The target is a PB1 domain-containing protein from Heteroscleromorpha, a group of sponges, and the sequence used here may be just one domain of it.

Target sequence: MSLIVKASLYGNWGRPEPLETRRFSIDQEVATSFTYLTQKLAQVFSNLEADKIIVTYADADGDKVTISTDDELTEALSQFDGTIFRIAIKSKLIANYYA

The binder is a nanobody, starting from this sequence: QVQLQESGGGLVQAGGSLRLSCAASGTDSDPIRMGWYRQAPGKEREFVATILFIGVAKYADSVKGRFTISRDNAKNTVYLQMNSLKPEDTAVYYCAVKVRLPGNPDSSSTYWGQGTQVTVSS

The two are predicted to dock like this:
């Protein structure tokens, strides 16, 4: 069985609508690997680099929560409802210039 | 036709242990998520624990450290090991199983067991 992921790419300027939404599957054996997730996202989205991707999900309280480790990915997977794991992504490139 | 067979409930003294089982049959695909909910008299049904097909589990705060959920994907069976039971754990425990719909993996159905009584005496 595979984890079905729907990832929505957002711009860095706070637009409410995603620039692009993509759907893919992850084999269960690697579903808790954050490195695998970001590498898969870089394959699926043509202009992203794996180490520059910021990943968030909406938790049960409606807050945007960052995923940046295997443990944080596991926590997100423990909470999601339904059959599709939904994440929001953006690129670090502009955000990192002024940090 | 999805059928759920629950077992393992009963009467136990406080501090004791029980192990619940729920076997799912009649599904075209393996359950994506299996879990346990409970309902005490006069209360609404509440979440106890769930486990995703990859083994990732979540627990209600009231049972963390005392209850352990596990699943056997080959048998489509979920287990709840309940240790250090308290009178407050007395409830009907319901198995819940979420399955992707045949031909439409974007949608799912949740199936509920008939419930099994757990009674913890003081």
């Amino acid at each position: 069985m595979s984890l079905i992921v729907k990832a929505s790419l957002y711009g860095n300027w706070g637009r409410p609508e995603p620039l692009e939404t993509r759907r893919f599957s992850i084999d269960q054996e690697v579903a808790t690997s954050f490195t695998y997730l970001t590498q898969k996202l870089a394959q699926v989205f043509s202009n992203l680099e794996a180490d520059k991707i910021i990943v968030t999900y909406a938790d049960a309280d409606g807050d945007k929560v960052t995923i940046s480790t295997d443990d944080e990915l596991t926590e997100a997977l423990s909470q999601f409802d339904g059959t599709i794991f939904r994440i929001a992504i953006k690129s670090k490139l502009i955000a990192n210039y002024y940090a | 036709q999805v059928q759920l067979q629950e077992s393992g409930g009963g009467l136990v003294q406080a501090g004791g242990s029980l192990r619940l089982s729920c076997a799912a049959s009649g599904t075209d695909s393996d359950p994506i998520r299996m879990g346990w909910y409970r309902q005490a008299p006069g209360k609404e049904r509440e979440f106890v624990a769930t486990i995703l097909f990859i083994g990732v589990a979540k627990y209600a705060d009231s049972v963390k450290g005392r209850f352990t959920i596990s699943r056997d994907n080959a048998k489509n069976t979920v287990y709840l090991q309940m240790n250090s039971l308290k009178p407050e754990d007395t409830a009907v425990y319901y198995c819940a199983v979420k399955v992707r719909l045949p031909g439409n993996p974007d949608s799912s159905s949740t199936y509920w067991g008939q419930g099994t009584q757990v009674t913890v005496s003081s």

The site takes in the target's first strand (S2 to I4), R23 on another strand, a helix carrying T74, L77 and S78, and the loop from F80 to I84. Both chains are numbered sequentially, with no antibody numbering scheme. All the structures and binding outcomes here are computed, and none is measured. At each step, a script makes one or two swaps in the reference, the best design so far.

What does V56Y do? The binder's V56, in CDR2, rests against T74 and S78 on the target's helix. Predicted binding is much weaker, and no reliable bound structure emerges. A tyrosine ring may simply be too large for the space beside the helix.

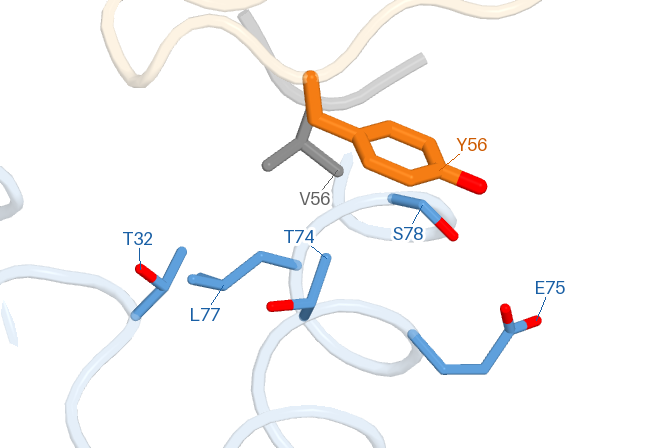
V56Y near target T74, L77 and S78, with the old side chain gray, the new one orange and target residues blue. These views use one predicted model apiece and draw its polar contacts as dashes; the description keeps to bonds found in a majority of the models.

How about P105E, in CDR3? The proline makes a backbone hydrogen bond to the target's T83. This variant is predicted to bind more tightly and becomes the reference. The glutamate keeps that bond, lies against the target's I4 and forms a salt bridge with its R23, although the binder's I32 loses touch with target M1. The added charge pairing is the likely source of the gain.

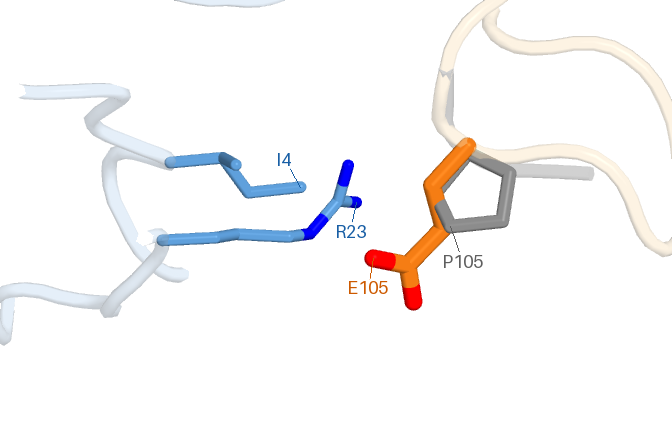
P105E beside target I4 and R23.

What happens with F53W and S108L together? The binder's F53, in CDR2, nestles against target M1, S2, L3 and Q28, while S108 in CDR3 only grazes T83. Computed binding goes down. Tryptophan keeps the same partners and leucine meets target G82 and T83, but the binder's I32 loses its contact with T83, K98 its contact with G82, and R100 its hydrogen bond to S2. The extra bulk may displace these neighbors, though neither swap can be singled out.

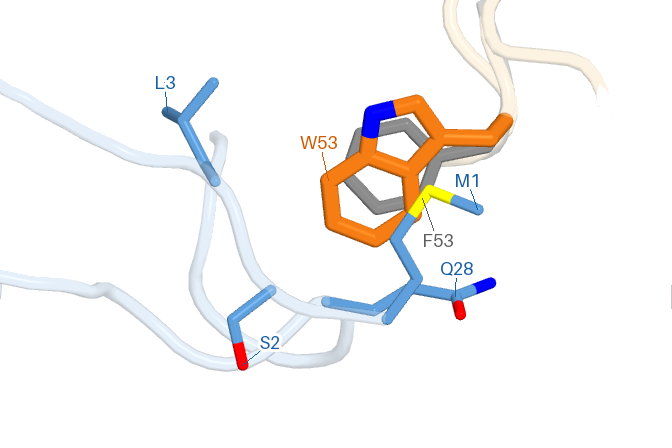
F53W among target M1, S2, L3 and Q28.

Does D106E make a difference? This CDR3 aspartate forms a salt bridge with the target's R23, makes a backbone hydrogen bond to T83 and sits against I84. Predicted binding is essentially unchanged, so the reference stays. Glutamate keeps all of this and reaches a further salt bridge with target K6, while the binder's K98 slips off G82. Either acid seems to serve here.

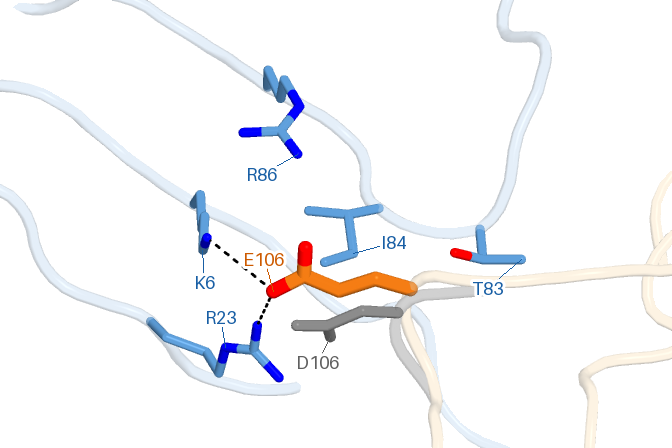
D106E with target K6, R23, T83 and I84.

What about F53E? It puts an acid where the binder's ring meets target M1, S2, L3 and Q28. The variant is a far poorer predicted binder, with no dependable pose. A charge is probably a poor substitute for a broad nonpolar surface beside methionine and leucine.

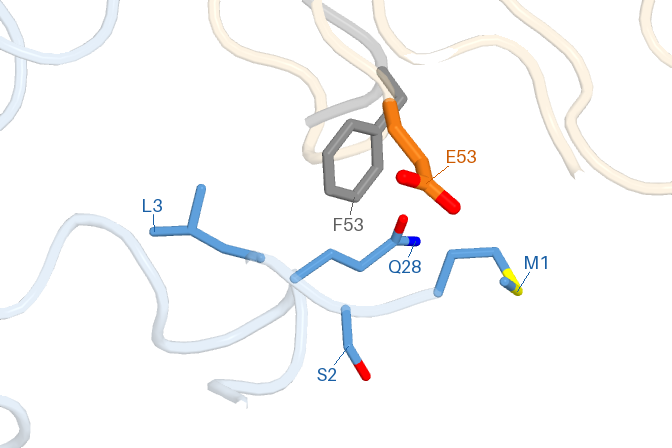
F53E facing target M1, S2, L3 and Q28.

How does L52V fare? The binder's L52, in CDR2, leans on the target's F80. The swap comes out far behind in the prediction, and the nanobody cannot be placed with confidence. Valine is also nonpolar, but it is shorter and branches closer to the backbone, so it may fall short of the ring.

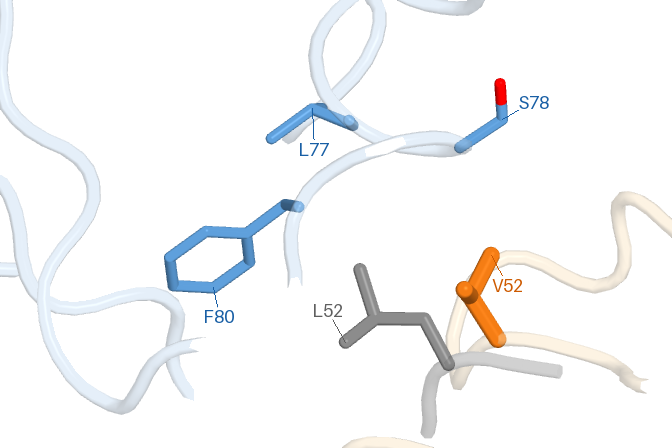
L52V near target L77, S78 and F80.

What comes of pairing R33Y with R100F? The binder's R33, in CDR1, hydrogen-bonds to the backbone of target L77 and F80. R100, in CDR3, bonds to the backbone of S2 and lies against I4 and T83. Computed binding drops sharply, leaving no trustworthy pose. Aromatic rings are unlikely to reproduce arginine's flexible reach and multiple hydrogen-bond donors, but this step cannot divide the blame.

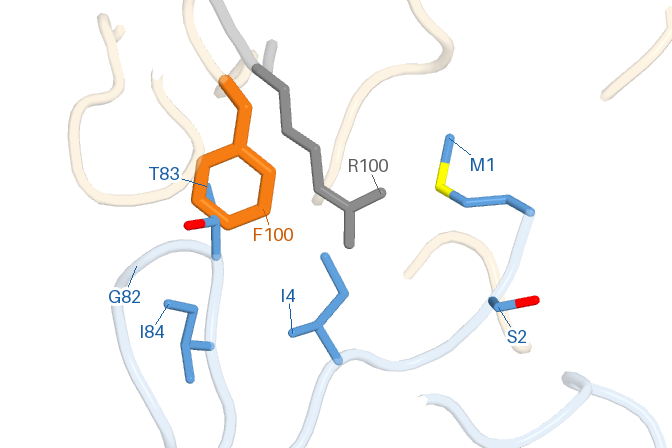
R100F overlaid on the reference pose, near target S2, I4 and T83.

Where does F53L lead? Leucine replaces the binder's ring against target M1, S2, L3 and Q28 while keeping the position nonpolar. Predicted binding is much weaker, with no settled pose. Together with the glutamate and tryptophan variants, this suggests that the patch favors a flat ring of about phenylalanine's size.

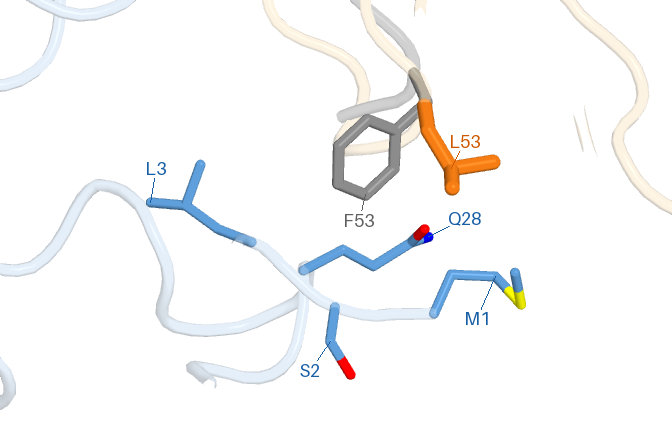
F53L next to target M1, S2, L3 and Q28.

What is the effect of I54T with S108A? The binder's I54, in CDR2, touches target Q28 and A31, and S108 just brushes T83. The pair comes out ahead in the prediction, and both swaps enter the reference. T54 keeps only Q28, A108 still hardly meets T83, and the binder's L52 gains target L77. Meanwhile K98 loses G82, and R100 loses its bond to S2 and its packing against T83, though it hydrogen-bonds to the T83 backbone. The interface may settle a little differently, but these contacts do not clearly explain the gain or assign it to either swap.

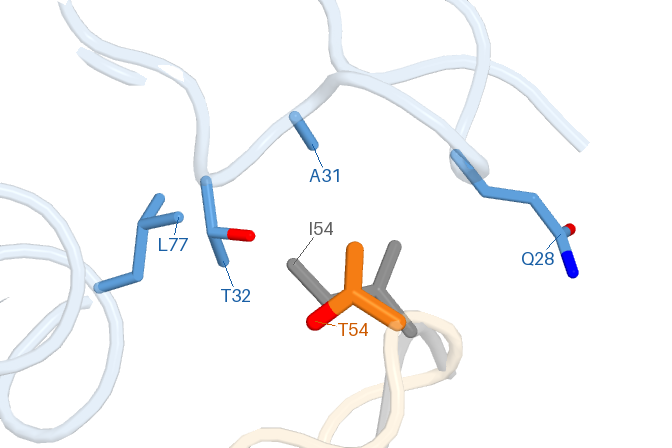
I54T near target Q28 and A31.

How do V56A and E105D work together? The binder's V56 now rests on target T74, L77 and S78, and E105 touches I4 and pairs with R23. The variant is predicted to bind far more weakly, and its placement is unreliable. Both side chains get shorter, so alanine may leave a gap at the helix, aspartate may miss R23, or both.

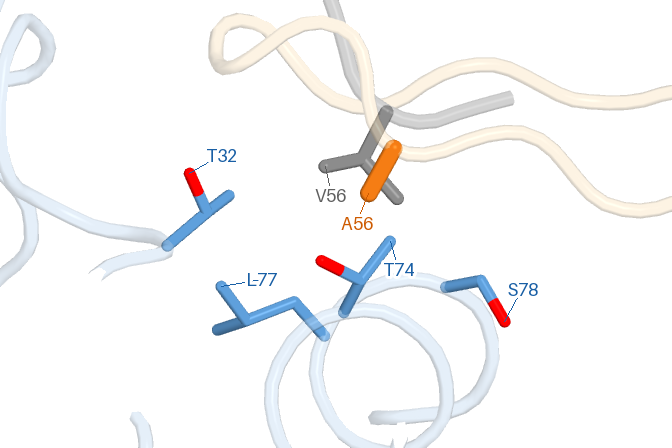
V56A against target T74, L77 and S78.

What does R100N bring? The binder's arginine lies along target I4 and hydrogen-bonds to the backbone of T83. Computed binding falls steeply, and no convincing pose appears. Asparagine can donate hydrogen bonds too, but it is uncharged and probably too short to do both jobs.

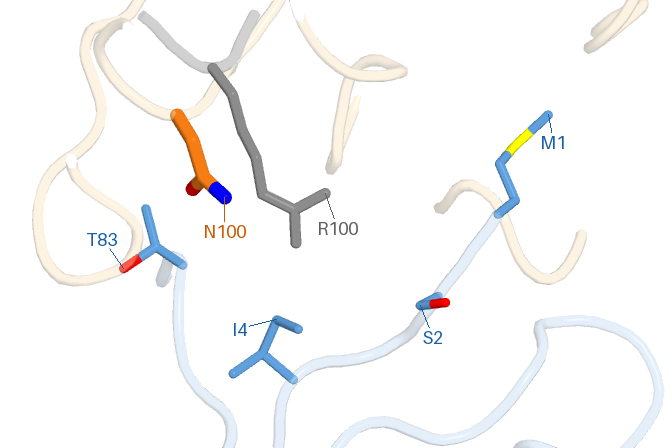
R100N near target I4 and T83.

And R100F on its own? Here a large nonpolar ring replaces the arginine that spans target I4 and T83. It makes a much poorer predicted binder, again without a reliable pose. The ring offers bulk but no hydrogen-bond donor, so the position appears to need length and polarity together. This swap could also account for the earlier result with R33Y.

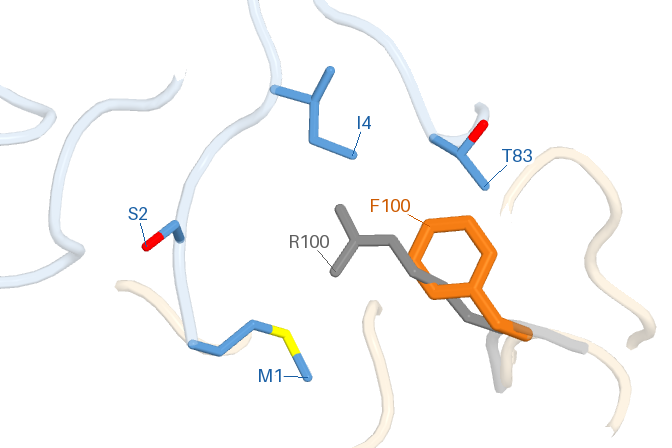
R100F laid over the reference pose, with target M1, S2, I4 and T83.

What if E105P and A108S restore two starting residues? The binder's E105 contacts target I4 and R23, while A108 skims T83. Predicted binding is weaker. Proline touches I4 and makes a backbone hydrogen bond to T83, serine stays marginal, and the binder's K98 gains a bond to the backbone of target D81. The salt bridge from position 105 is gone, however, which is the likeliest cause given what P105E did alone.

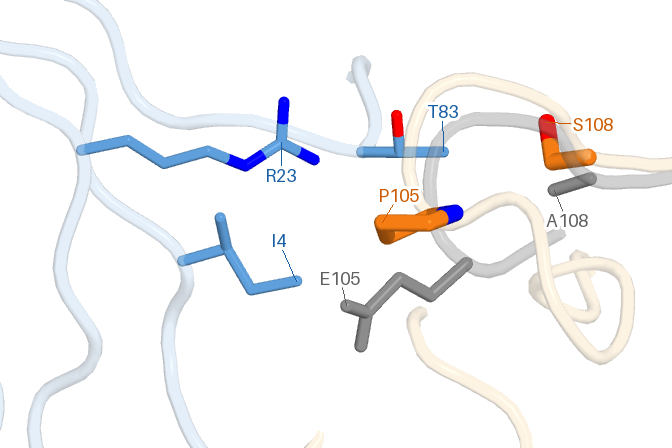
E105P and A108S with target I4, R23 and T83.

How does the combination of R33E and E105L turn out? The binder's R33 bonds to the backbone of target L77 and F80, and E105 meets I4 and R23. It finishes far behind in the prediction, with no credible pose. Glutamate cannot donate hydrogen bonds to backbone carbonyls, and leucine cannot form a salt bridge, so either swap could be responsible.

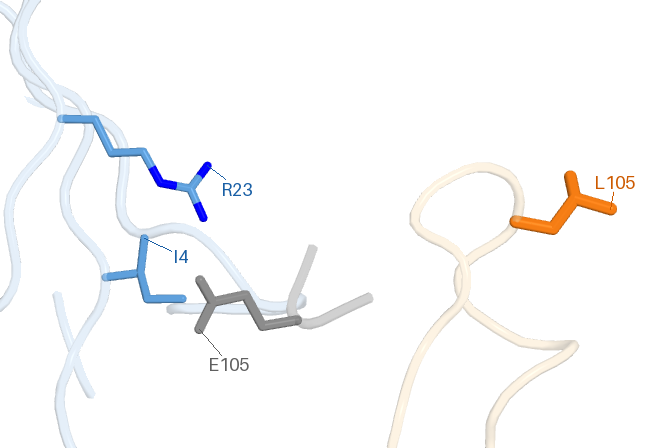
E105L overlaid on the reference pose, beside target I4 and R23.

What about R33E with A108G? The same arginine at the backbone of target L77 and F80 is changed, along with an alanine that scarcely reaches T83. Computed binding goes down a long way, and the pose is uncertain. Reversing the charge at the end of the target's helix is the more obvious suspect, although glycine could also loosen CDR3.

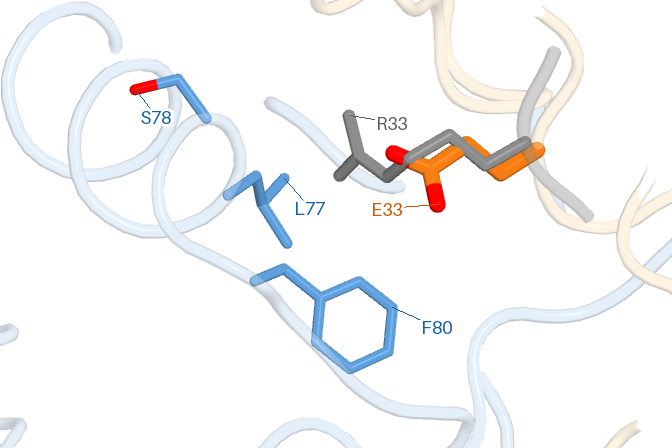
R33E near target L77, S78 and F80.

What follows from I32S plus D106E? The binder's I32, in CDR1, sits against target T83, and D106 engages R23, T83 and I84. This design is predicted to bind much more weakly and has no dependable pose. D106E alone made little difference in an earlier reference, so suspicion falls on serine, which removes most of isoleucine's nonpolar surface.

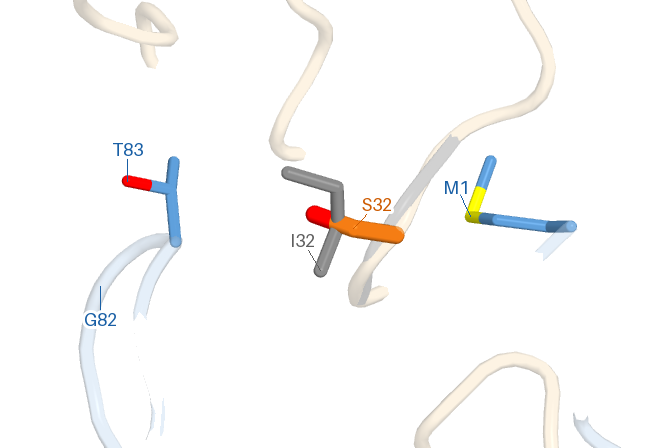
I32S laid over the reference pose, near target M1, G82 and T83.

What do P31V and K58R do? The binder's P31, in CDR1, makes only glancing contact with target M1, and K58, in CDR2, lies against S78. Predicted binding is stronger, and both swaps join the reference. Arginine keeps the contact with S78 and adds a hydrogen bond to its backbone. Valine remains peripheral, but the neighboring D30 now touches M1. The new bond and a shift in CDR1 are both plausible contributors.

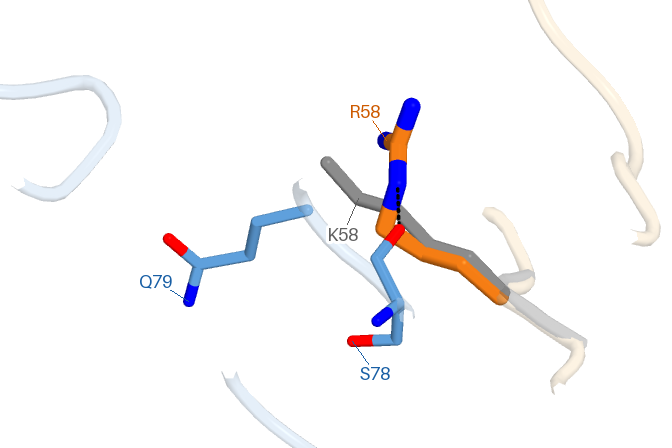
K58R beside target S78 and Q79.

How about D28T with S29D? Neither of these residues in the binder's CDR1 has a steady contact with the target. The result is a far poorer predicted binder, so the reference stays. T28 still has no steady partner, and D29 only brushes target M1. The contacts do not explain the loss, though a change in loop shape is possible.

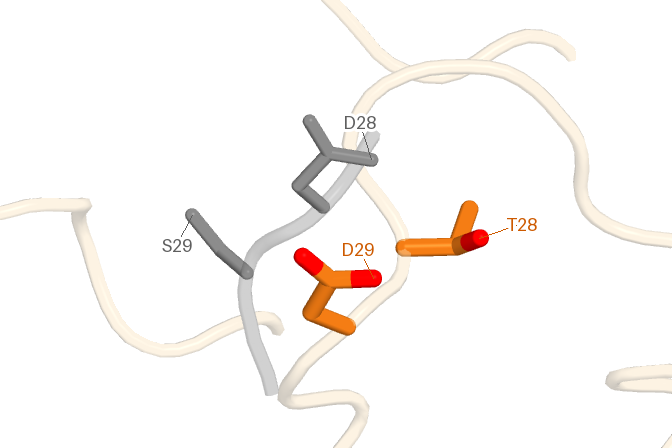
D28T and S29D, with no target residue close enough to be drawn.

The best design overall carries P31V, I54T, K58R, P105E and S108A. It is predicted to bind much more tightly than the starting nanobody, and its modelled interface is moderately confident.

Final sequence: QVQLQESGGGLVQAGGSLRLSCAASGTDSDVIRMGWYRQAPGKEREFVATILFTGVARYADSVKGRFTISRDNAKNTVYLQMNSLKPEDTAVYYCAVKVRLPGNEDSASTYWGQGTQVTVSS

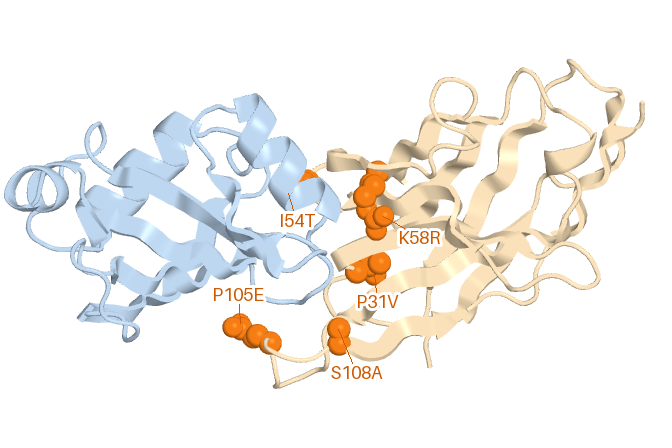
The whole final complex, with the target pale blue, the binder pale orange and side chains that differ from the start as orange spheres.

So what does this target want from a binder? The predictions favor closely fitted nonpolar side chains in CDR2: phenylalanine at 53 against target M1, S2, L3 and Q28, leucine at 52 against L77 and F80, and valine at 56 against the helix. Isoleucine at 32 probably does similar work against T83.

They also favor acids at binder positions 105 and 106 facing the target's R23, with glutamate at 105 and either acid at 106. Arginine is preferred at 100, where it reaches the backbone of T83. Arginines at 33 and 58 bond to the target backbone around the end of the helix, though both were only changed alongside other residues. The binder's K98 pairs with target D81 but was never varied.

The predictions argue against resizing the side chains at 52, 53 and 56, putting an acid at 53 or probably 33, and replacing R100 with a short or aromatic residue. Even binder positions 28 and 29 call for care, since changing them together sharply weakens predicted binding despite their lack of steady contact with the target.